# Nanobody substitutions at the surface of a Pristionchus CUB domain-containing protein

The target was a CUB domain-containing protein from Pristionchus.

Target sequence: MICRKLGANLASIHNFPENSFIRSLAVSKGAVNGVFLGATLSGKGNDFTWIDGTDWDYTNFFPGFPKAGFGGCVAMDTTTSAGQWMNIDCSTPLPVACVRDERVIVEPNATCNRDTWKEGQIITSPGFPFSASMTCDFFLKVDPGNTVEVEIILLEANTCCDYLLIYDGYLGGKVIANLTGDVNNEKYTTTTSNIMRVTWDPNGGVNVPGLMMTFRGV

Starting nanobody, numbered sequentially rather than by an antibody scheme: QVQLQESGGGLVQPGGSLRLSCAASGSISKFTFMGWYRQDPGKGRELVALIFRGGLTNYAGSVKGRFTISRDNAKNTVYLEMSSLKPEDTAVYYCNALKEIRIHEYEEFWGQGTQVTVSS

In silico complex, binder last:
Amino acid sequence: MICRKLGANLASIHNFPENSFIRSLAVSKGAVNGVFLGATLSGKGNDFTWIDGTDWDYTNFFPGFPKAGFGGCVAMDTTTSAGQWMNIDCSTPLPVACVRDERVIVEPNATCNRDTWKEGQIITSPGFPFSASMTCDFFLKVDPGNTVEVEIILLEANTCCDYLLIYDGYLGGKVIANLTGDVNNEKYTTTTSNIMRVTWDPNGGVNVPGLMMTFRGV
Amino acid sequence: QVQLQESGGGLVQPGGSLRLSCAASGSISKFTFMGWYRQDPGKGRELVALIFRGGLTNYAGSVKGRFTISRDNAKNTVYLEMSSLKPEDTAVYYCNALKEIRIHEYEEFWGQGTQVTVSS
């Protein structure tokens, strides 16, 4: 109801990249504990449906959830990058996730070494979030005269051995950042170039989700 | 390894109050959630209350308005304040915690339980 007054719909979620995107958006808007999703109880017990009528084809509940008798609304936990869900009392004081634009997240199988990404596109490492064995370069290009700002929406990497390098420029550029471990909603900007190179190097990538990012010209 | 130790159980009259404590042997600040379950003899454990890392709480309908869960990260302790106790609240109460170790991977911890008896 409130989302329709804003020209939007309550969020439905159909894969983990969408889950991560909604979490990141909610956090950026101040949802520091949780956010309601566009799901409702469709009957007794634990049967939920998306209010927007899309198929109930993906869930990301905490272990043991949904729990009968614990509420007819679904909230996403925004305090961790997993963004897992719980059913909860609908009167709980949480913000709602409204989605005005649908983004098609293209899962890139073997889409490395490209410079054809568009500003605002959501970009993931190959095999996200389950496989991370493939080294990949991403070339983020914006209009000449602008610099590139990347937002690392999610990085989950092994601190011993996996890293994400961010360079100012296409080749031979200065290293802006060398990242590992857990990174959420951090931004980096080139200082001189309209091209940023992001190198994902998962040197032992068993059980690491990898990378999700977006970018824009500034 | 984190260990959870409950205290504060006992015998109380109907309408009375109790405060359960769950002390952890290590930091609780990174646990995804902690909570209280209870169990009658011969039945499965029933979730009573949860508190999430950021302070969000959730309650079973049967205790809402009477029980309050809270956490003190500095003392590594979770509390269950129980008021207006009824005979049906009689159970063994267990502290439970869930810690995320990787995306979609969790380590679960349980206490040994503390008996609450509500009887005249």
């Amino acid at each position: 109801m409130i989302c329709r007054k804003l020209g939007a719909n309550l969020a439905s979620i159909h894969n983990f990249p969408e889950n991560s995107f909604i979490r990141s958006l909610a956090v950026s808007k101040g949802a520091v504990n949780g956010v309601f999703l566009g799901a409702t109880l469709s009957g007794k017990g634990n049967d939920f449906t998306w209010i927007d009528g899309t198929d109930w084809d993906y869930t990301n509940f905490f272990p043991g959830f949904p729990k009968a008798g614990f509420g007819g609304c679904v909230a996403m936990d925004t305090t961790t990058s997993a963004g897992q869900w719980m059913n909860i009392d609908c009167s709980t004081p949480l913000p709602v996730a409204c989605v005005r634009d649908e983004r098609v997240i293209v899962e890139p199988n073997a889409t490395c070494n490209r410079d054809t990404w568009k500003e605002g596109q959501i970009i993931t490492s190959p095999g996200f979030p389950f496989s991370a064995s493939m080294t990949c370069d991403f070339f983020l290009k914006v209009d000449p005269g602008n610099t590139v700002e990347v937002e690392i929406i999610l990085l989950e990497a092994n601190t011993c051995c996996d890293y994400l390098l961010i360079y100012d420029g296409y080749l031979g550029g200065k290293v802006i950042a060398n990242l590992t471990g857990d990174v959420n909603n951090e931004k980096y900007t080139t200082t001189t170039s309209n091209i940023m190179r992001v190198t994902w190097d998962p040197n032992g990538g068993v059980n690491v989700p990898g990378l999700m990012m977006t970018f824009r010209g500034v | 390894q984190v260990q959870l130790q409950e205290s504060g159980g006992g015998l109380v009259q109907p309408g009375g109050s109790l405060r359960l404590s769950c002390a952890a042997s290590g930091s609780i600040s990174k646990f995804t959630f902690m909570g209280w379950y209870r169990q009658d003899p011969g039945k499965g454990r029933e979730l009573v209350a949860l508190i999430f890392r950021g302070g969000l709480t959730n309650y079973a309908g049967s205790v809402k308005g009477r029980f309050t869960i809270s956490r003190d990260n500095a003392k590594n302790t979770v509390y269950l304040e129980m008021s207006s106790l009824k005979p049906e609240d009689t159970a063994v109460y267990y502290c439970n915690a869930l810690k995320e170790i990787r995306i979609h991977e969790y380590e679960e911890f349980w206490g040994q339980g503390t008996q609450v008896t509500v009887s005249s």

All structures and binding effects reported here were computed, and none were measured.

## The CDR2 edge and CDR3

Round 1 changed binder Arg53 to Tyr and Leu98 to Val, and predicted binding decreased. Arg53 in CDR2 had grazed target Thr79 and Thr80, while Leu98 in CDR3 had rested on target Pro63. The shorter valine may not have reached the proline, but the variant could not be positioned reliably.

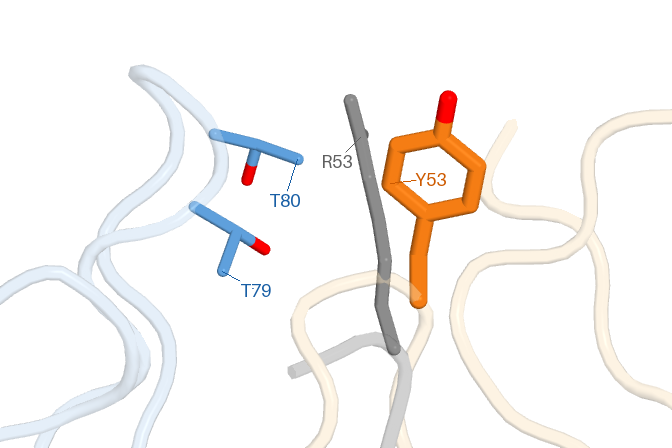
Arg53 to Tyr beside target Thr79 and Thr80, with the old side chain gray, the new one orange and target residues blue. Each close-up shows one of several predicted models, with close polar atoms joined by dashes; only those that persist from model to model count as bonds in the text.

Round 2 combined Phe33 to Met, Gly54 to Ser and Leu56 to Phe, and ranked below the current lead, still the starting design, for predicted binding. Phe33 in CDR1 had packed against target Phe62. In CDR2, Gly54 had skirted target Asn33 and Thr79, and Leu56 had met target Ile88 and Leu94. Larger side chains may have crowded this edge, although no dependable pose showed it.

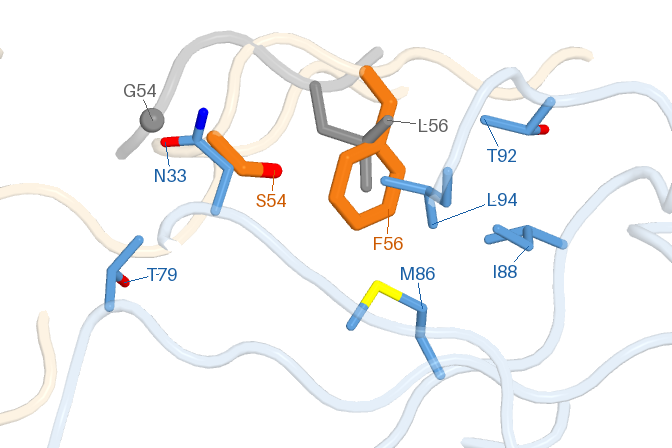
Leu56 to Phe and Gly54 to Ser near target Asn33, Thr79, Ile88 and Leu94.

In round 3, Gly54 to His, Tyr59 to Phe and Arg102 to Tyr were flagged for a predicted affinity loss. All three original residues were peripheral, with Tyr59 in CDR2 brushing target Phe70 and Arg102 in CDR3 brushing target Asn207. Those light contacts did not explain the loss, and the new pose was uncertain.

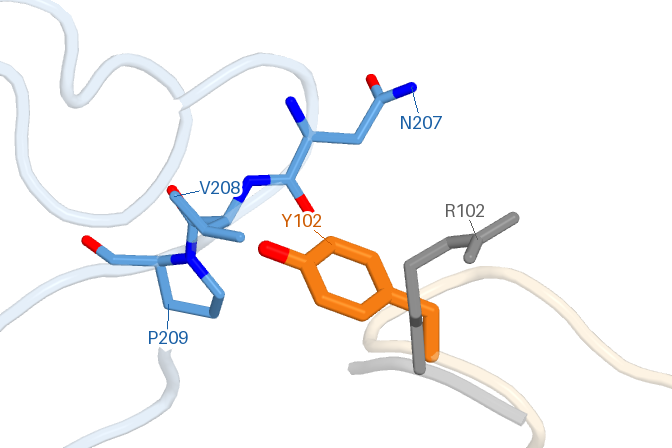
Arg102 to Tyr near target Asn207 and Pro209, with the variant overlaid on the earlier pose.

Round 4, Arg53 to Glu with Leu56 to Ile, was computed to be detrimental to binding. It reversed the charge beside target Thr79 and Thr80 and moved a branch closer to the backbone opposite target Ile88 and Leu94. Either could have disturbed the fit, but the geometry remained unresolved.

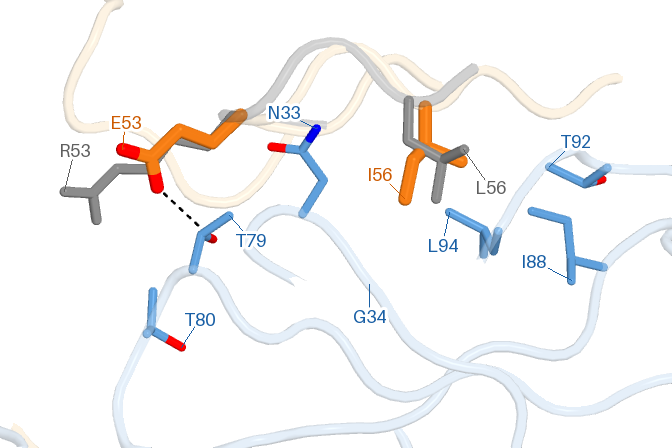
Leu56 to Ile and Arg53 to Glu near target Thr79, Thr80, Ile88 and Leu94.

Round 5 introduced Ile103 to Leu and Tyr106 to Phe in CDR3, leaving predicted binding about as it was. Ile103 had packed on target Phe16 and Pro209. Tyr106 had covered target Phe62, Pro63 and Gln84, also hydrogen bonding to the glutamine. Both substitutions retained nonpolar bulk, which may explain the tolerance, though the pose was unreliable. The starting design remained the current lead.

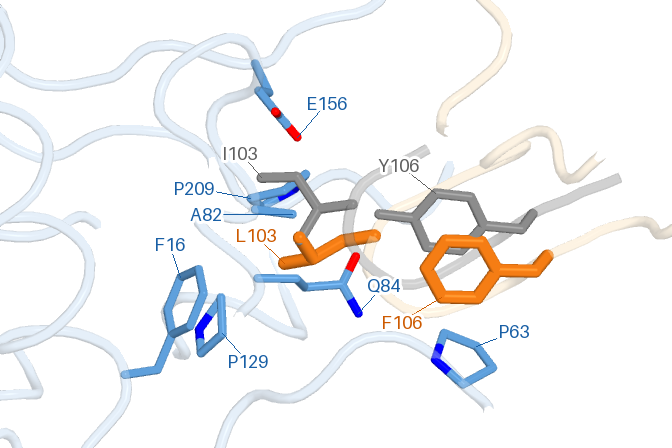
Ile103 to Leu and Tyr106 to Phe near target Phe16, Pro63, Gln84 and Pro209.

## The Phe62 and Met86 patch and its surroundings

In round 6, Leu50 to Val and Phe52 to Leu, both in CDR2, were predicted to favor complex formation strongly. Leu50 had packed on target Phe65, whereas valine only grazed it and Met86. Leu52 kept the phenylalanine's contacts with target Phe62 and Met86 and added Asp77.

Binder Asn58 also reached target Met86, Ile103 gained target Pro129, and Thr32 in CDR1 shifted from target Phe62 to Thr80. Less bulk at the center may have let the surfaces settle together. Both substitutions were carried forward.

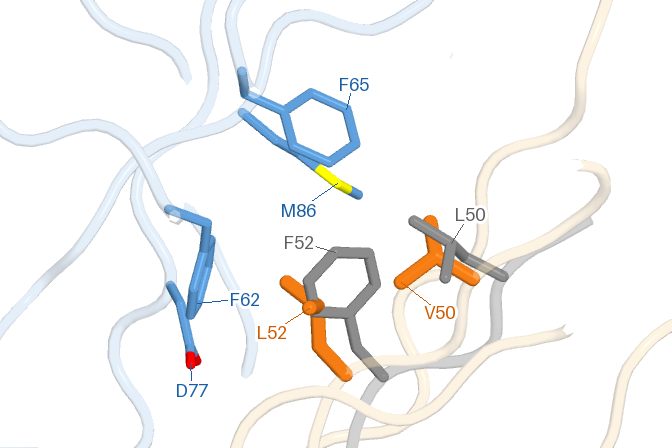
Phe52 to Leu and Leu50 to Val facing target Phe62, Phe65, Asp77 and Met86.

Round 7 changed Phe33 to Leu and His104 to Gly, and predicted binding increased. Phe33 had been touching target Phe62 and Phe65, and leucine kept only Phe62. In CDR3, His104 had lain against target Phe130, while glycine just skimmed Ala82 and Gln84. Binder Thr32 returned to target Phe62, Val50 packed on target Phe65 and Ile103 gained target Ala82, suggesting that smaller side chains let their neighbors fit better. This variant became the current lead.

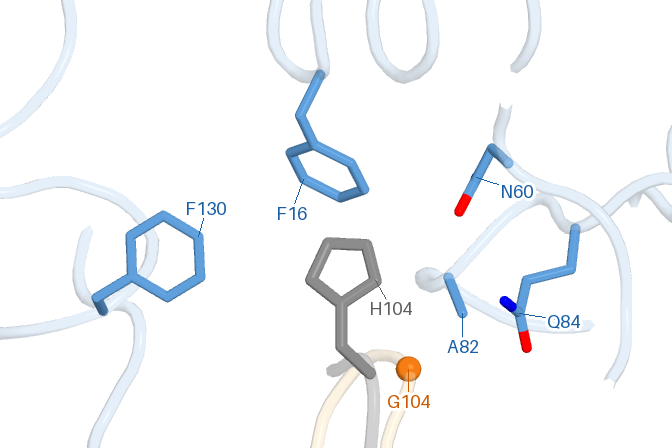
His104 to Gly near target Ala82, Gln84 and Phe130.

## CDR2 from Phe62 to Asn87

Round 8 combined Asn58 to Phe, Tyr59 to His and Ile103 to Val, and ranked far below the current lead for predicted binding. Asn58 in CDR2 had hydrogen bonded to the backbone of target Phe70 and Asn87 while packing on Phe70, Met86 and Ile88. A phenyl ring cannot make such bonds, and valine offered less surface to target Phe16, Ala82 and Pro209. No trustworthy pose was available to test either explanation.

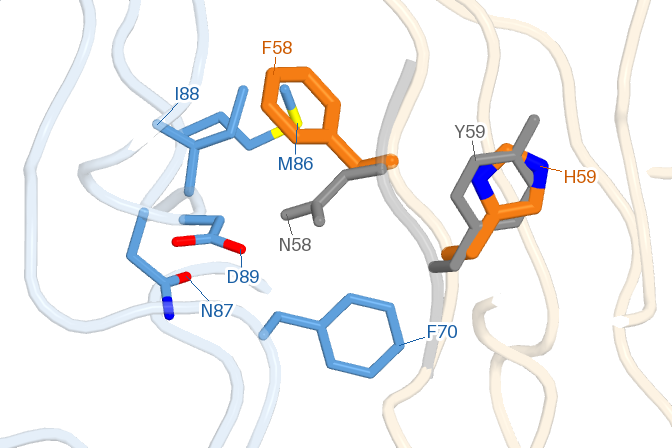
Asn58 to Phe and Tyr59 to His near target Phe70, Asn87 and Ile88, overlaid on the earlier pose.

In round 9, Thr32 to Gly, Leu52 to Tyr and Tyr59 to Leu were flagged for a large predicted affinity loss. Gly32 gave up close packing on target Phe62, and Leu59 stayed marginal. Tyr52 retained target Phe62 and Met86 but lost Asp77. Binder Leu56 also lost target Met86, and Ile103 lost target Ala82, consistent with a bulky ring shifting the interface.

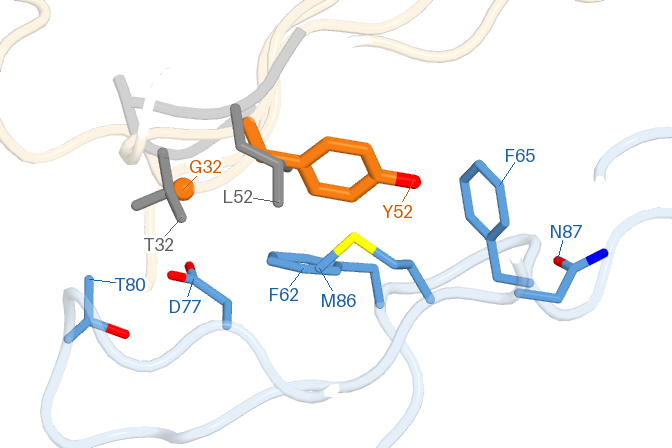
Leu52 to Tyr and Thr32 to Gly near target Phe62, Asp77, Thr80 and Met86.

Round 10, comprising Leu52 to Phe, Tyr59 to Trp and Tyr106 to Phe, was computed to be highly detrimental to binding. It restored a ring where leucine had fitted against target Phe62, Asp77 and Met86, and removed the hydroxyl near target Gln84. Phe106 had been tolerated in round 5, so positions 52 and 59 seemed likelier causes, though the pose was uncertain.

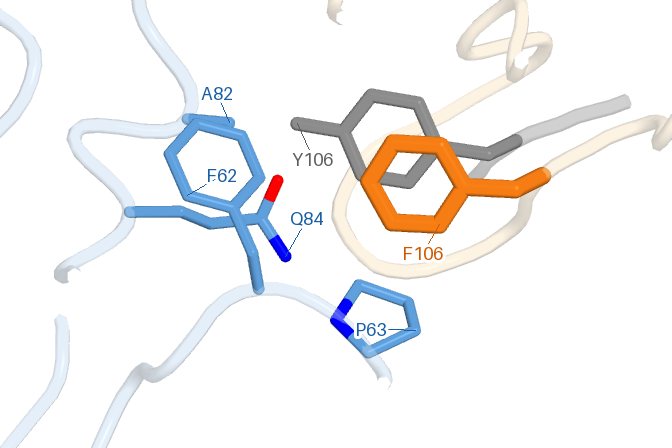
Tyr106 to Phe near target Phe62, Pro63 and Gln84.

Round 11 introduced Leu33 to Arg and Tyr59 to Phe, leaving predicted binding essentially unchanged. Arg33 exchanged packing on target Phe62 for a hydrogen bond to the Pro63 backbone, apparently an even trade. Phe59, like tyrosine, only brushed target Gly69 and Phe70. The current lead was retained.

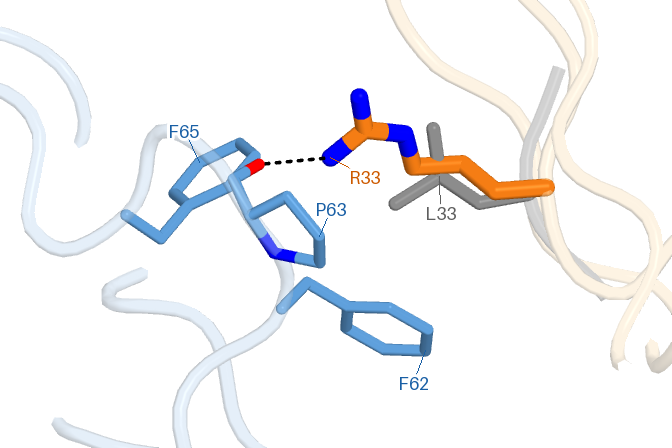
Leu33 to Arg beside target Phe62, Pro63 and Phe65.

In round 12, Leu33 to His, Leu52 to Phe and Gly54 to Leu were predicted to disfavor complex formation strongly. His33 still met target Phe62, Phe52 traded target Asp77 for Phe65, and Leu54 packed on target Asn33 and Thr79. However, binder Asn58, Ile103 and Tyr106 lost packing on target Met86, Ala82 and Phe62, respectively. Added bulk may have won local contacts at the expense of the wider fit.

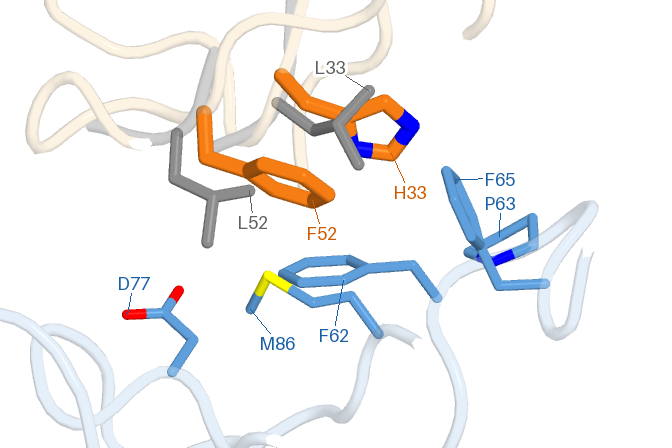
Leu52 to Phe and Leu33 to His near target Phe62, Phe65, Asp77 and Met86.

## The Phe16 and Thr79 margins

Round 13 changed Leu33 to Ile, Gly54 to Glu and Ile103 to Tyr, and predicted binding fell sharply. Tyr103 added target Ser81 and Pro129 to the isoleucine's contacts, Glu54 packed on target Thr79, and framework Gly61 formed a backbone hydrogen bond with target Gly69. Ile33, however, only grazed target Phe62 and Phe65. That looser contact or the new charge may have been costly, but the contacts alone did not explain so large a drop.

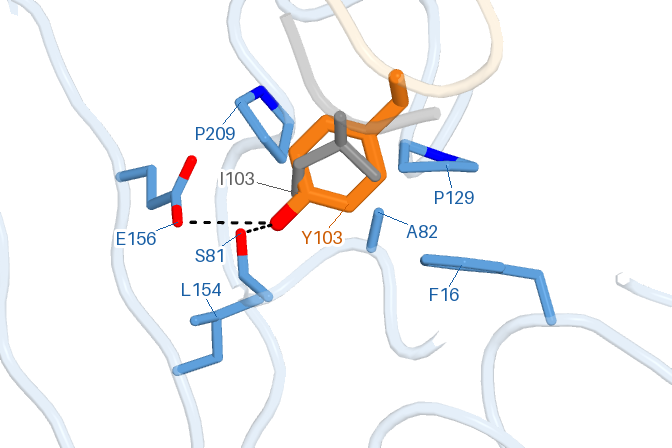
Ile103 to Tyr near target Phe16, Ser81, Ala82, Pro129 and Pro209.

## The surface around Phe70, Met86 and Pro63

Round 14 combined Leu52 to Gln, Asn58 to Lys and Tyr59 to Trp, and ranked far below the current lead for predicted binding. Glutamine brought a polar amide to the site facing target Phe62 and Met86, while lysine replaced a compact backbone-bonding group with a long, charged chain. Both were plausible mismatches, but the modelled placement was unreliable.

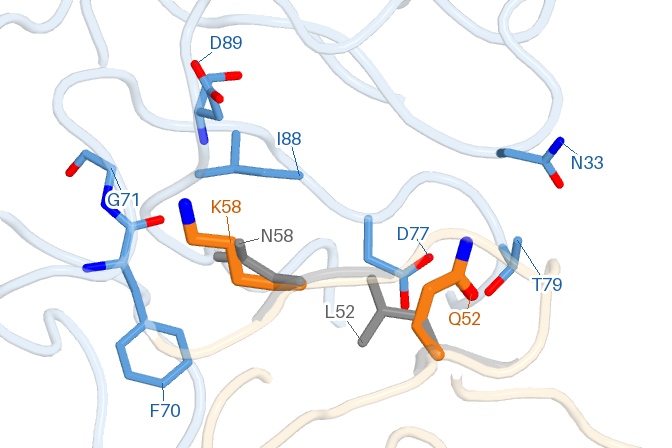
Asn58 to Lys and Leu52 to Gln near target Phe70, Asp77 and Ile88, overlaid on the earlier pose.

In round 15, Leu52 to Phe, Asn58 to Gln and Tyr106 to His were flagged for a large predicted affinity loss. Phe52 again exchanged target Asp77 for Phe65. Gln58 kept the bond to target Asn87 but lost the Phe70 backbone bond and Met86 packing. His106 still hydrogen bonded to target Gln84 but no longer packed on it. Binder Val50 and Leu56 lost target Phe65 and Ile88, respectively, suggesting that the larger CDR2 residues displaced their neighbors.

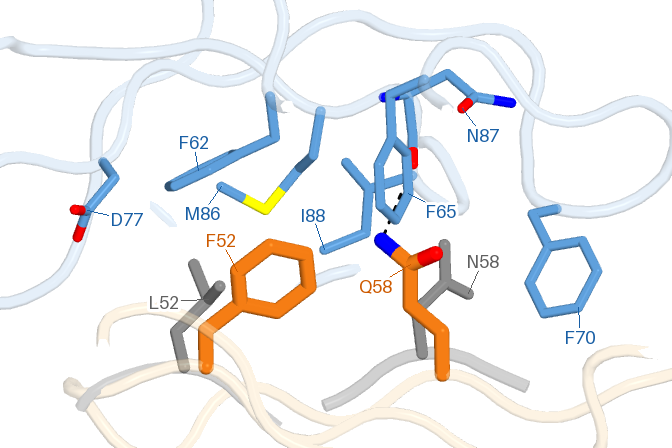
Asn58 to Gln and Leu52 to Phe near target Phe62, Phe70, Met86 and Asn87.

Round 16, Asn58 to Asp with Tyr106 to Ile, was computed to be very detrimental to binding. Aspartate matched asparagine in size but could not donate a side-chain hydrogen bond, and introduced negative charge near target Asp89. Isoleucine removed the ring that had covered target Phe62 and Pro63. Without a credible pose, both explanations remained tentative.

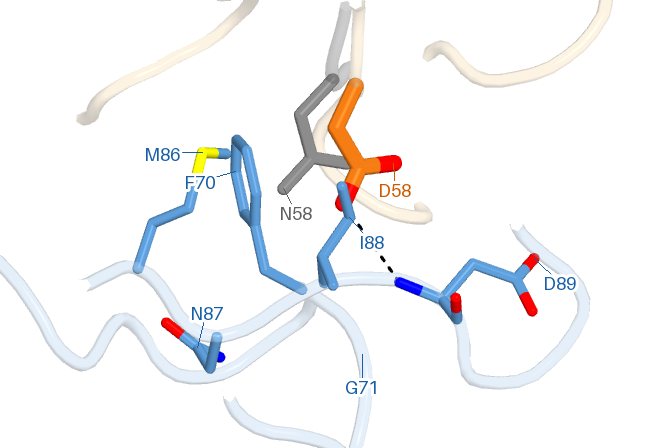
Asn58 to Asp near target Phe70, Asn87 and Asp89.

Round 17 introduced Gly54 to Gln and Asn58 to His, which greatly weakened predicted binding. Glutamine added bulk beside target Asn33 and Thr79. Histidine can hydrogen bond, but its ring may not have fitted where asparagine had bridged the target Phe70 and Asn87 backbone. The variant's position was again uncertain.

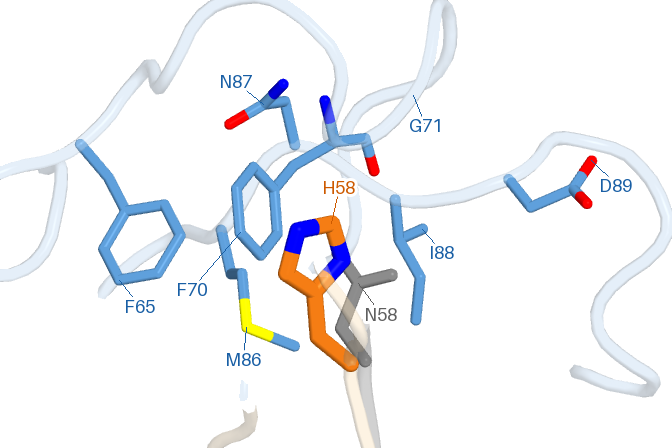
Asn58 to His near target Phe70, Met86 and Asn87, overlaid on the earlier pose.

In round 18, Thr32 to Ala, Leu33 to Arg and Val50 to Leu were predicted to favor complex formation. Ala32 left target Phe62 and only skimmed Thr80, while Arg33 again traded Phe62 packing for the Pro63 backbone bond. Leu50 kept target Phe65 and added Met86. Binder Gly61 bonded to target Gly69, and Asn58 lost its bond to target Phe70.

Arg33 had brought no net gain in round 11, so the benefit plausibly involved Ala32 or fuller packing by Leu50. The return of Leu50 also suggested that Leu52 had mattered more than Val50 in round 6. All three substitutions were kept.

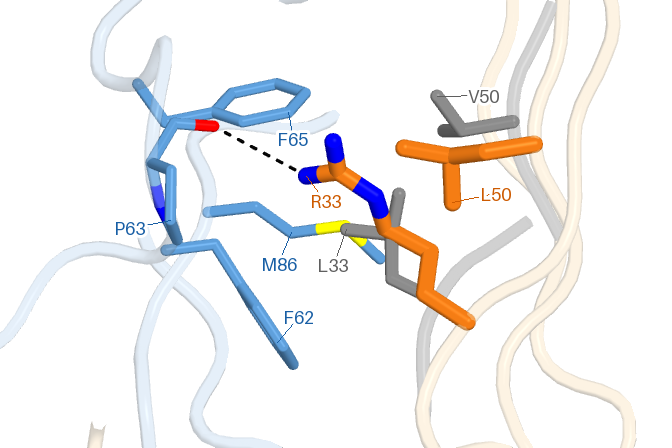
Leu33 to Arg and Val50 to Leu near target Phe62, Pro63, Phe65 and Met86.

## The complete interface

The round 18 variant was the best overall, with a confidently modelled interface and far better predicted binding than the starting design. Its net substitutions were Thr32 to Ala, Phe33 to Arg, Phe52 to Leu and His104 to Gly.

Final sequence: QVQLQESGGGLVQPGGSLRLSCAASGSISKFARMGWYRQDPGKGRELVALILRGGLTNYAGSVKGRFTISRDNAKNTVYLEMSSLKPEDTAVYYCNALKEIRIGEYEEFWGQGTQVTVSS

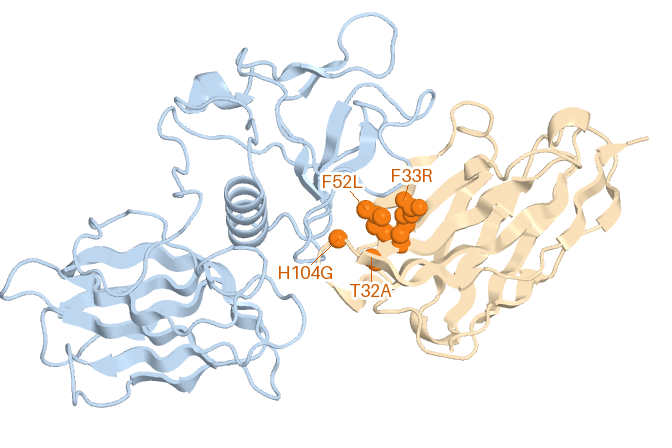
The final complex, with the target pale blue, the binder pale orange and side chains that differ from the start as orange spheres.

The predictions favored medium-sized aliphatic side chains on the target's hydrophobic patch: binder Leu50 against Phe65 and Met86, Leu52 against Phe62, Asp77 and Met86, and Leu56 against Met86, Ile88 and Leu94. Framework Leu47 and Ala60 covered target Phe70. In CDR3, aliphatic Ile103 met target Phe16, Ala82 and Pro209, and aromatic Tyr106 spanned target Phe62, Pro63 and Gln84.

Polar anchors surrounded this packing. Binder Asn58, a compact neutral amide, bonded to the target Asn87 backbone, Arg33 to the Pro63 backbone and Gly61 to Gly69, while framework Lys64 formed a salt bridge with target Asp89. Small residues at binder positions 32 and 104 accompanied predicted gains, although Gly32 appeared only in a poorer variant.

The predictions argued against aromatic or polar replacements for binder Leu52, any tested replacement for Asn58, and adding a side chain at Gly54. No substitution was tested alone, so these preferences were inferred from recurring patterns. Overall, the models favored a close fit of moderately sized side chains over extra contacts gained through bulk.